Side-chain swaps in a nanobody against a ribonuclease P protein

An isoleucine on a helix, with a valine nearby and charged and polar residues around it, marked this binding site on the ribonuclease P protein component from Alphaproteobacteria. The binder was a nanobody (VHH). All structures and binding effects were computed rather than measured, and may be mistaken.

Target sequence: MFMPILLQSIKKRIDFLRISKVGRKKFTKGFILQKVKRNDSSNTYLNKDFARVGLTVTKKVGTAVVRNKIKRRLRSLSNEILTNVGKKNYDYVIIANKKAAVMKYQELKEDLINAIK

Starting nanobody: EVQLVESGGGVVQPGGSLRLSCAASGFNLEYHGMSWVRQAPGKGPEWVSYIGILDANIRYADSVKGRFTISRDNSKNTLYLQMNSLRPEDTALYYCAKPVGPGNFRRFDLSSQGTLVTVSS

Residues were numbered sequentially along each chain, without an antibody numbering scheme. That isoleucine was target Ile113, and the valine was Val85.

The first mutant was p.Tyr31Gln. Binder Tyr31 had lain against target Glu110, Ile113 and Asn114, with a hydrogen bond to Asn114. In this variant, the predicted hold on the target was far weaker than that of the starting design. No reliable bound arrangement emerged. Glutamine could still form hydrogen bonds, but it probably could not replace the flat packing surface of the ring.

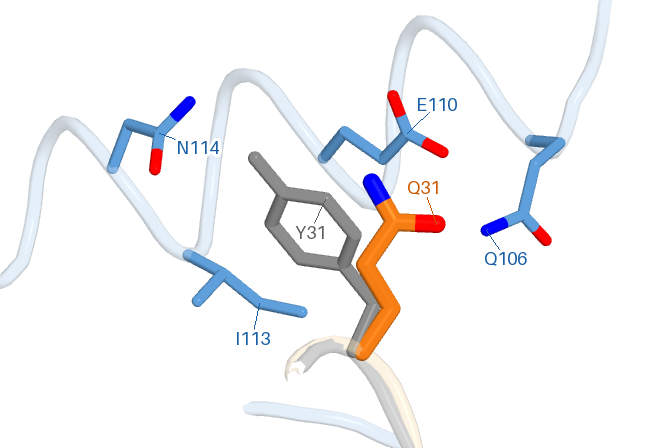
The p.Tyr31Gln swap overlaid on the earlier pose, with the old side chain gray, the new one orange, and target Glu110, Ile113 and Asn114 blue. The close-ups each come from a single predicted structure, whose polar contacts are dashed; a bond that most other predictions lack is treated as absent in the text.

The next mutant paired p.Tyr31Lys with p.Asn57Tyr. Besides the same ring, it replaced binder Asn57, which had touched target Phe2 and hydrogen-bonded to the backbone of Asn84. Carrying both swaps, the binder was expected to attach far less firmly than the starting design. Its placement was uncertain. Losing the ring at 31 or crowding position 57 could each have been responsible.

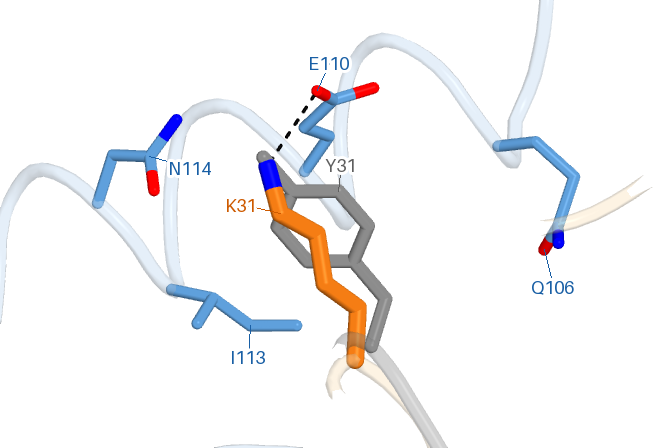
The p.Tyr31Lys swap beside target Glu110, Ile113 and Asn114.

In p.Leu54Phe, the swap fell on a binder leucine nestled against target Val85, Ile113 and Lys117. The computed effect on binding, judged against the starting design, was a large reduction. The new contacts could not be established. Since phenylalanine was also hydrophobic, its larger, rigid shape was the likely difficulty.

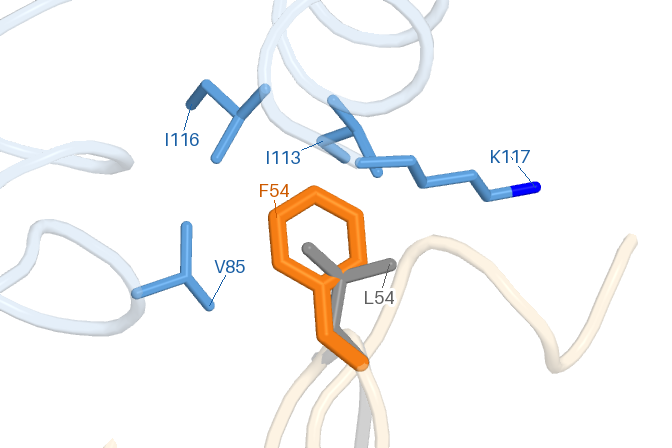
The p.Leu54Phe swap overlaid on the earlier pose, near target Val85, Ile113 and Lys117.

Binder Pro102, which had rested on target Asn84, was changed in p.Pro102Gly. The swap seemed to leave predicted affinity about intact, and the starting design was kept. Glycine made no lasting contact with the target, suggesting that neither the packing nor the stiffness of proline had contributed much.

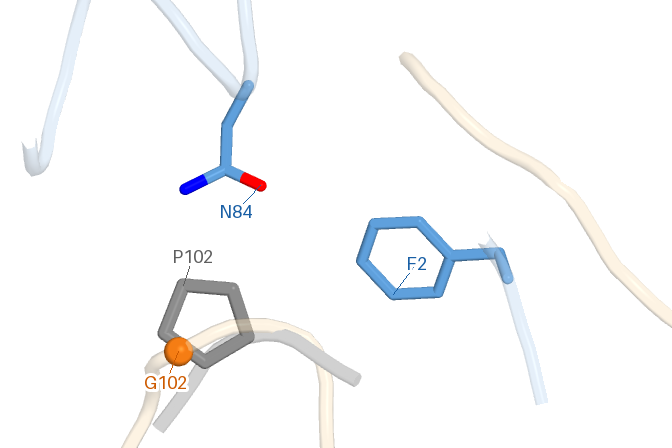
The p.Pro102Gly swap with target Phe2 and Asn84.

Another mutant, p.Pro102Glu, put an acidic side chain in place of that proline beside target Asn84. The modelled affinity it conferred exceeded that of the starting design, making it the best design so far. Binder Glu102 formed a salt bridge with target Lys109. It also came near the negative charge of target Glu80, but the attraction apparently outweighed that repulsion.

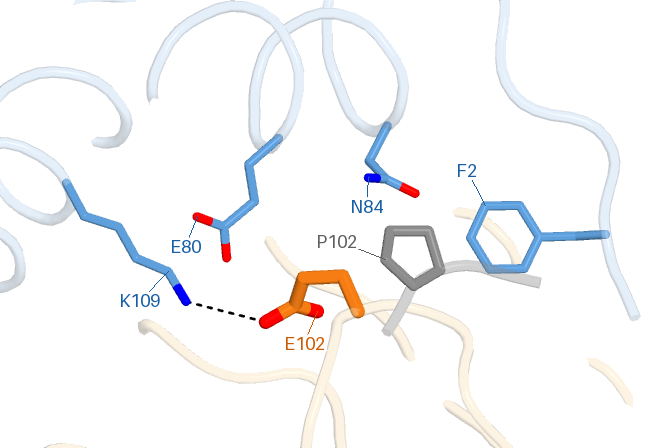
The p.Pro102Glu swap among target Glu80, Asn84 and Lys109.

On the Glu102 design, p.Leu54Ile was combined with p.Asn57Tyr. Binder Leu54 had contacted target Val85, Ile113 and Lys117, while binder Asn57 had met Phe2 and the Asn84 backbone. For this pair, predicted binding was much lower than for the best design so far, and no dependable complex was obtained. Isoleucine's branch near the backbone may have spoiled the fit, or tyrosine may have cost the hydrogen bond. Neither swap was tested alone.

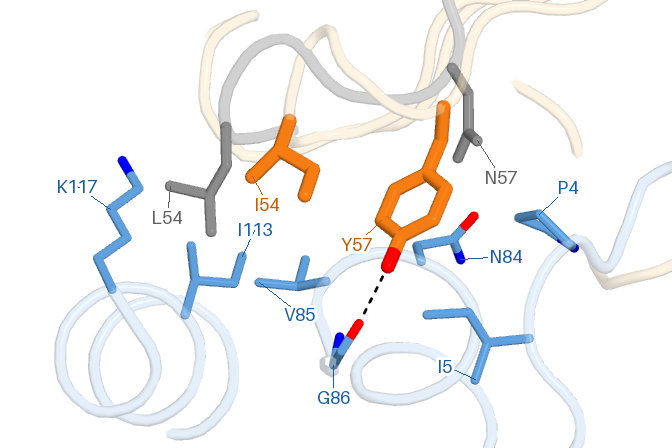
The p.Leu54Ile and p.Asn57Tyr swaps near target Asn84, Val85, Ile113 and Lys117.

The p.Tyr31Phe mutant removed only the hydroxyl from the binder tyrosine that had hydrogen-bonded to target Asn114. In this variant, the computed hold on the target was essentially unchanged from the best design so far, and tyrosine stayed. Phe31 lost the hydrogen bond but still covered target Glu110, Ile113 and Asn114. The ring therefore appeared to matter more than the hydroxyl.

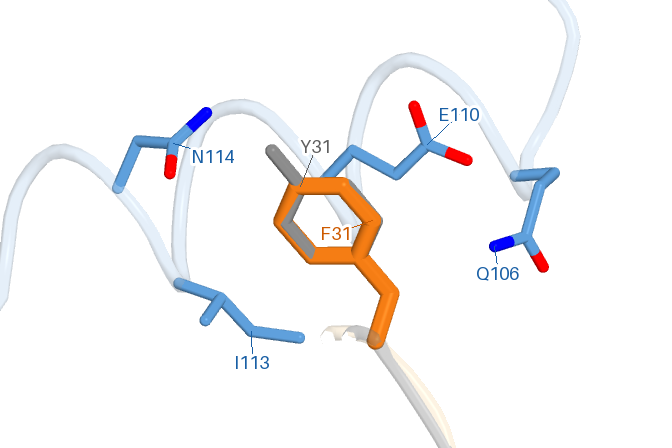
The p.Tyr31Phe swap with target Glu110, Ile113 and Asn114.

Next came p.Ile53Asp together with p.Glu102Asp. Binder Ile53 had sat on target Val85 and Ile113, and binder Glu102 had paired with Lys109 near Glu80. Carrying both aspartates, the binder was predicted to attach much less firmly than the best design so far. It could not be placed with confidence. Burying a charge against hydrophobic residues was a plausible cause, although the shorter acid at 102 might also have fallen short of the lysine.

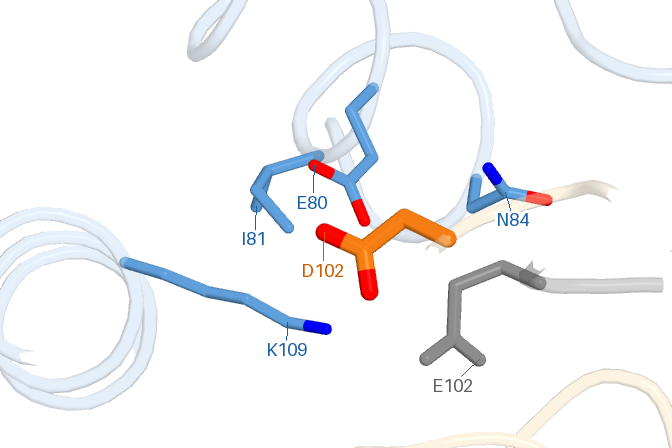
The p.Glu102Asp swap overlaid on the earlier pose, near target Glu80, Asn84 and Lys109.

With p.Tyr31Asn, a small amide replaced the binder ring that had spanned target Glu110, Ile113 and Asn114. The effect on modelled binding, relative to the best design so far, was a steep reduction. The bound geometry remained unresolved. Like glutamine, asparagine presumably offered too little nonpolar surface to this stretch of helix.

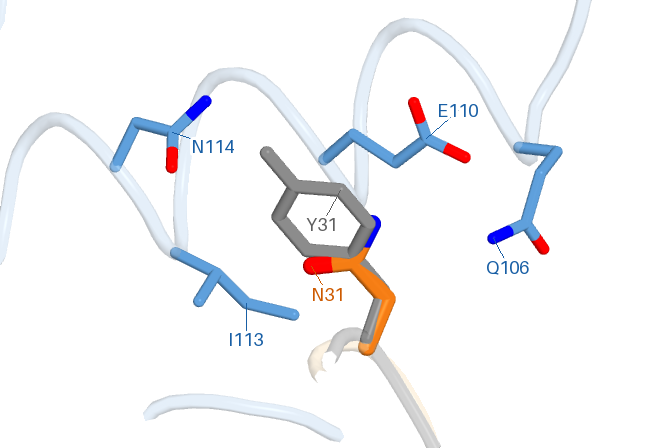
The p.Tyr31Asn swap overlaid on the earlier pose, beside target Glu110, Ile113 and Asn114.

The p.Tyr31Trp mutant exchanged the same tyrosine, over the same target residues, for a larger aromatic side chain. It seemed to diminish predicted affinity sharply compared with the best design so far. There was no trustworthy structure to inspect. Aromatic character alone appeared insufficient, perhaps because the fused rings did not fit where a single ring had.

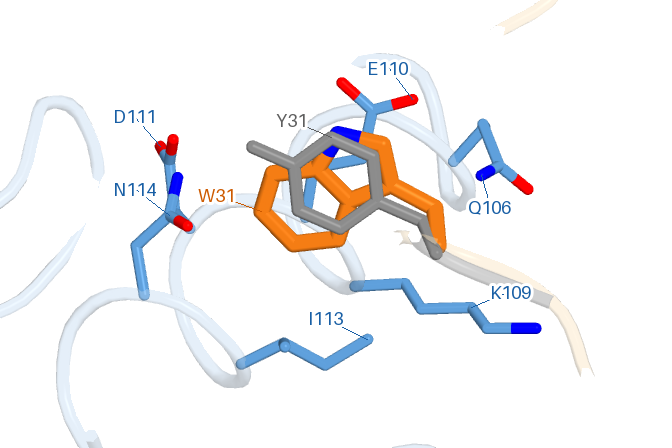
The p.Tyr31Trp swap overlaid on the earlier pose, near target Lys109, Glu110, Ile113 and Asn114.

In p.Gly101Ser, a small polar side chain was added at a binder position that had made no consistent target contact. The computed affinity surpassed that of the best design so far, and Ser101 was carried forward with Glu102. The serine only grazed target Glu80, but neighbouring binder Glu102 now also packed against target Lys109. Replacing a flexible glycine may have steadied the loop, making the benefit mostly indirect.

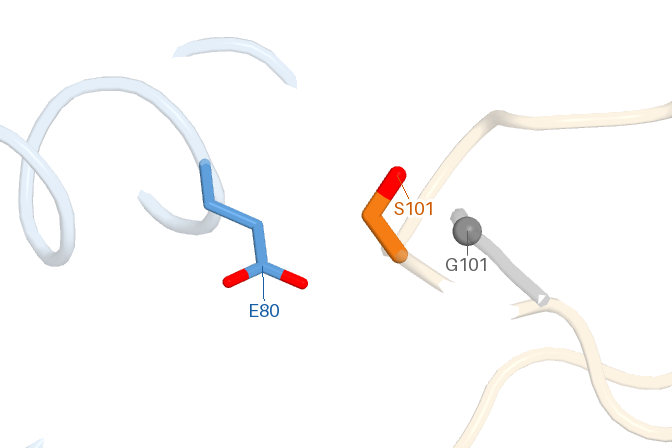
The p.Gly101Ser swap beside target Glu80.

The p.Arg59Lys mutant traded one positive side chain for another where binder Arg59 had leaned on target Phe2. For this swap, predicted binding was roughly steady against the best design so far, and arginine was retained. Lysine touched Phe2 too, so either long side chain apparently served.

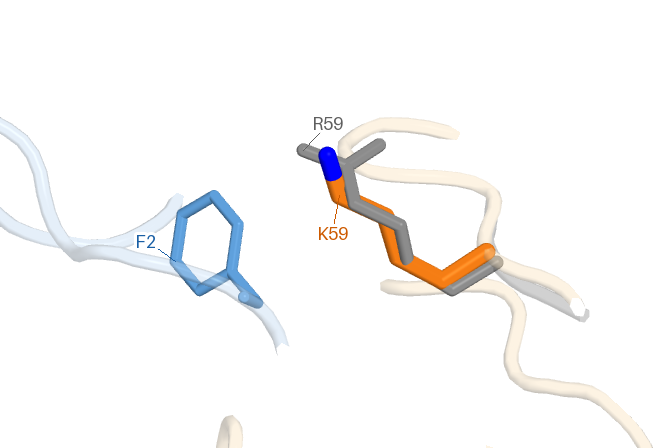
The p.Arg59Lys swap beside target Phe2.

A double mutant joined p.Tyr31Leu and p.Gly103Glu. By then, binder Tyr31 had a backbone hydrogen bond with target Lys109 alongside its earlier contacts, while binder Gly103 only brushed Phe2 and Asn84. In this variant, the expected hold on the target was far weaker than that of the best design so far. No convincing binding mode was found. Leucine may have been a poor substitute for a flat ring, or another acid near target Glu80 may have been repelled. The two effects could not be separated.

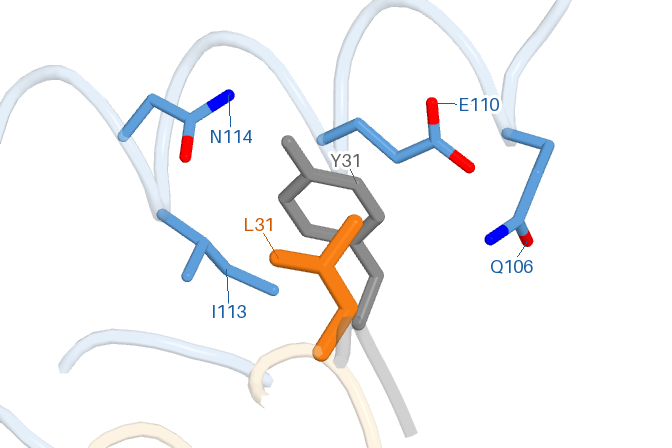
The p.Tyr31Leu swap with target Glu110, Ile113 and Asn114.

Then p.Tyr31Phe was paired with p.Phe105Tyr. Binder Tyr31 had engaged target Lys109, Glu110, Ile113 and Asn114, and binder Phe105 had lain against Met1 and Phe2. Carrying these swaps, the binder was predicted to attach about as firmly as the best design so far, and neither was adopted. Phe31 gave up only the hydrogen bond to Asn114, while Tyr105 kept Phe2 but left Met1. The hydroxyl at 31 again looked dispensable.

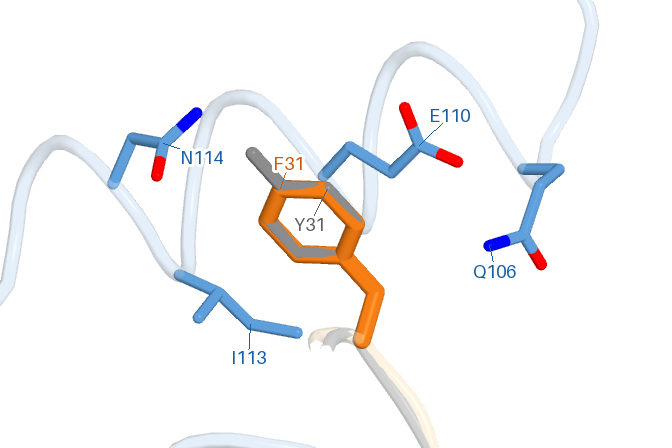
The p.Tyr31Phe swap among target Gln106, Glu110, Ile113 and Asn114.

The p.Leu54Ser mutant put a short polar side chain where the binder's leucine had met target Val85, Ile113 and Lys117. The predicted effect on binding, judged against the best design so far, was a large drop. The nanobody's position on the target was left in doubt. Serine was probably too small and polar to cover the patch; together with the phenylalanine result, this suggested a need for both hydrophobicity and matching shape.

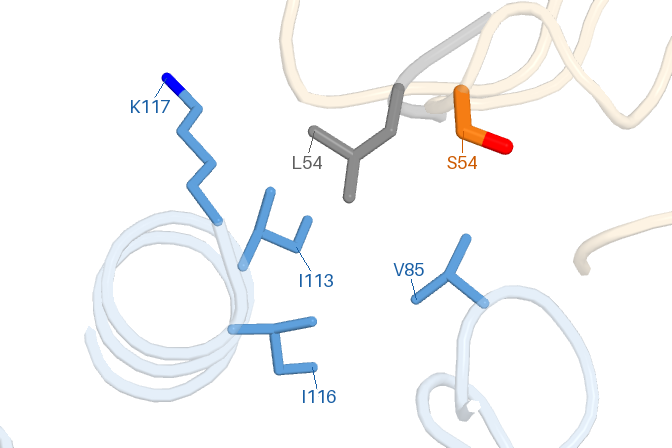
The p.Leu54Ser swap overlaid on the earlier pose, near target Val85, Ile113 and Lys117.

The swaps p.Gly103Asn and p.Phe105Pro were made together. Binder Gly103 had made glancing contact with target Phe2 and Asn84, and binder Phe105 had covered Met1 and Phe2. The pair seemed to enhance modelled affinity over the best design so far, and both were kept. Asn103 packed against target Glu80 and hydrogen-bonded to Thr83, Asn84 and the backbone of Asn79. Pro105 still touched Phe2, binder Arg106 picked up Met1, and binder Arg59 lost its contact with Phe2. The new hydrogen bonds and a stiffer loop were both plausible contributors, but neither swap could be credited alone.

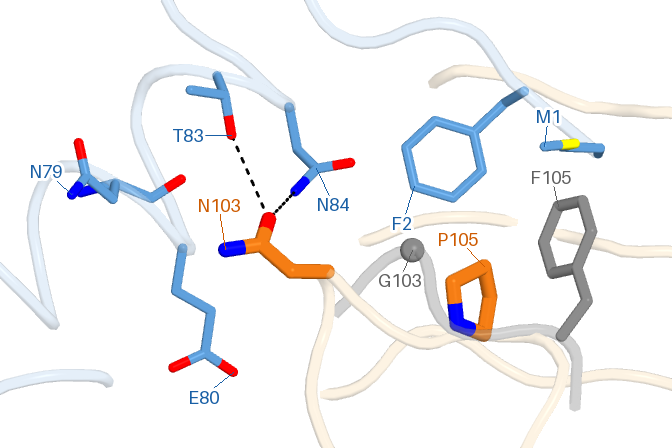
The p.Gly103Asn and p.Phe105Pro swaps with target Met1, Phe2, Asn79, Glu80, Thr83 and Asn84.

On that design, p.Glu102Tyr replaced the binder glutamate that had formed the salt bridge with target Lys109, packed against Lys109 and the like-charged Glu80, and made backbone hydrogen bonds with Glu80 and Asn84. The predicted affinity trailed that of the best design so far by a wide margin. Tyr102 lay against target Phe2 and Asn84 instead. Binder Asn103 lost its packing on Glu80 and its hydrogen bond to Asn84, and binder Ile53 lost contact with Ile81, although binder Arg59 regained Phe2. The swap appeared both to remove the salt bridge and to unsettle the surrounding loop.

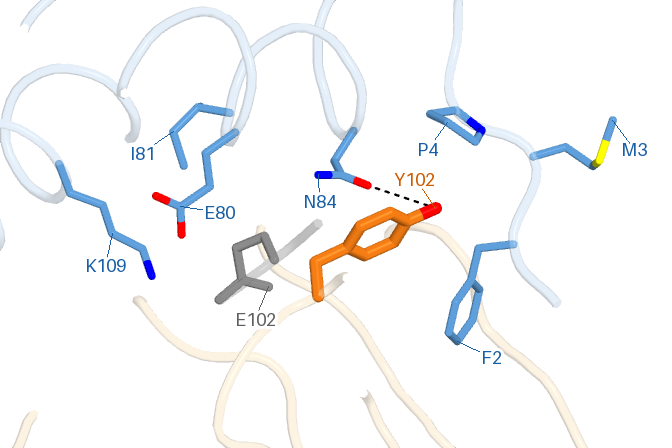
The p.Glu102Tyr swap among target Phe2, Glu80, Ile81, Asn84 and Lys109.

The best design overall carried p.Gly101Ser, p.Pro102Glu, p.Gly103Asn and p.Phe105Pro. It was predicted to bind far better than the starting nanobody, and its interface was modelled with confidence.

Final nanobody: EVQLVESGGGVVQPGGSLRLSCAASGFNLEYHGMSWVRQAPGKGPEWVSYIGILDANIRYADSVKGRFTISRDNSKNTLYLQMNSLRPEDTALYYCAKPVSENNPRRFDLSSQGTLVTVSS

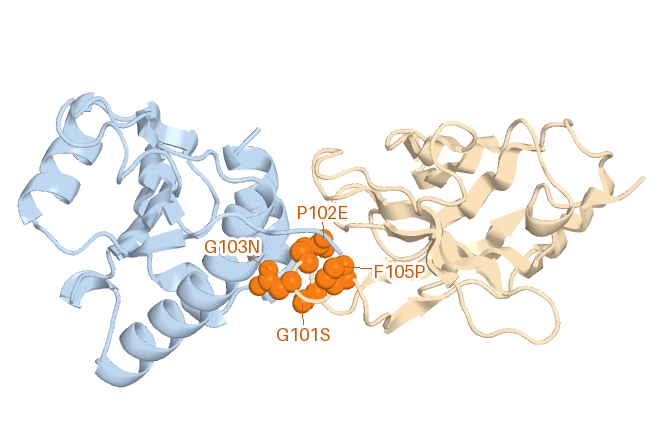
The whole final complex, with the target pale blue, the binder pale orange, and side chains that differed from the start as orange spheres.

The predictions favored a binder that kept a closely fitted hydrophobic surface over target Val85 and Ile113. That meant a single aromatic ring at binder position 31, either tyrosine or phenylalanine, and leucine at 54. Ile53 shared this surface, though it was never changed alone. Amides or tryptophan at 31, and phenylalanine or serine at 54, were strongly disfavored. Lysine or leucine at 31, aspartate at 53 or 102, isoleucine at 54, tyrosine at 57 and glutamate at 103 fared badly in pairs, leaving their individual costs uncertain. At the rim, binder Glu30 paired with target Lys117 but went untested, and position 59 accepted arginine or lysine.

The predicted gains all came from binder positions 101 to 105. There the predictions favored glutamate at 102 to reach target Lys109, serine over glycine at 101, and a hydrogen-bonding asparagine at 103 together with proline at 105. Trading that glutamate for a bulky tyrosine was the clearest swap to avoid in this loop.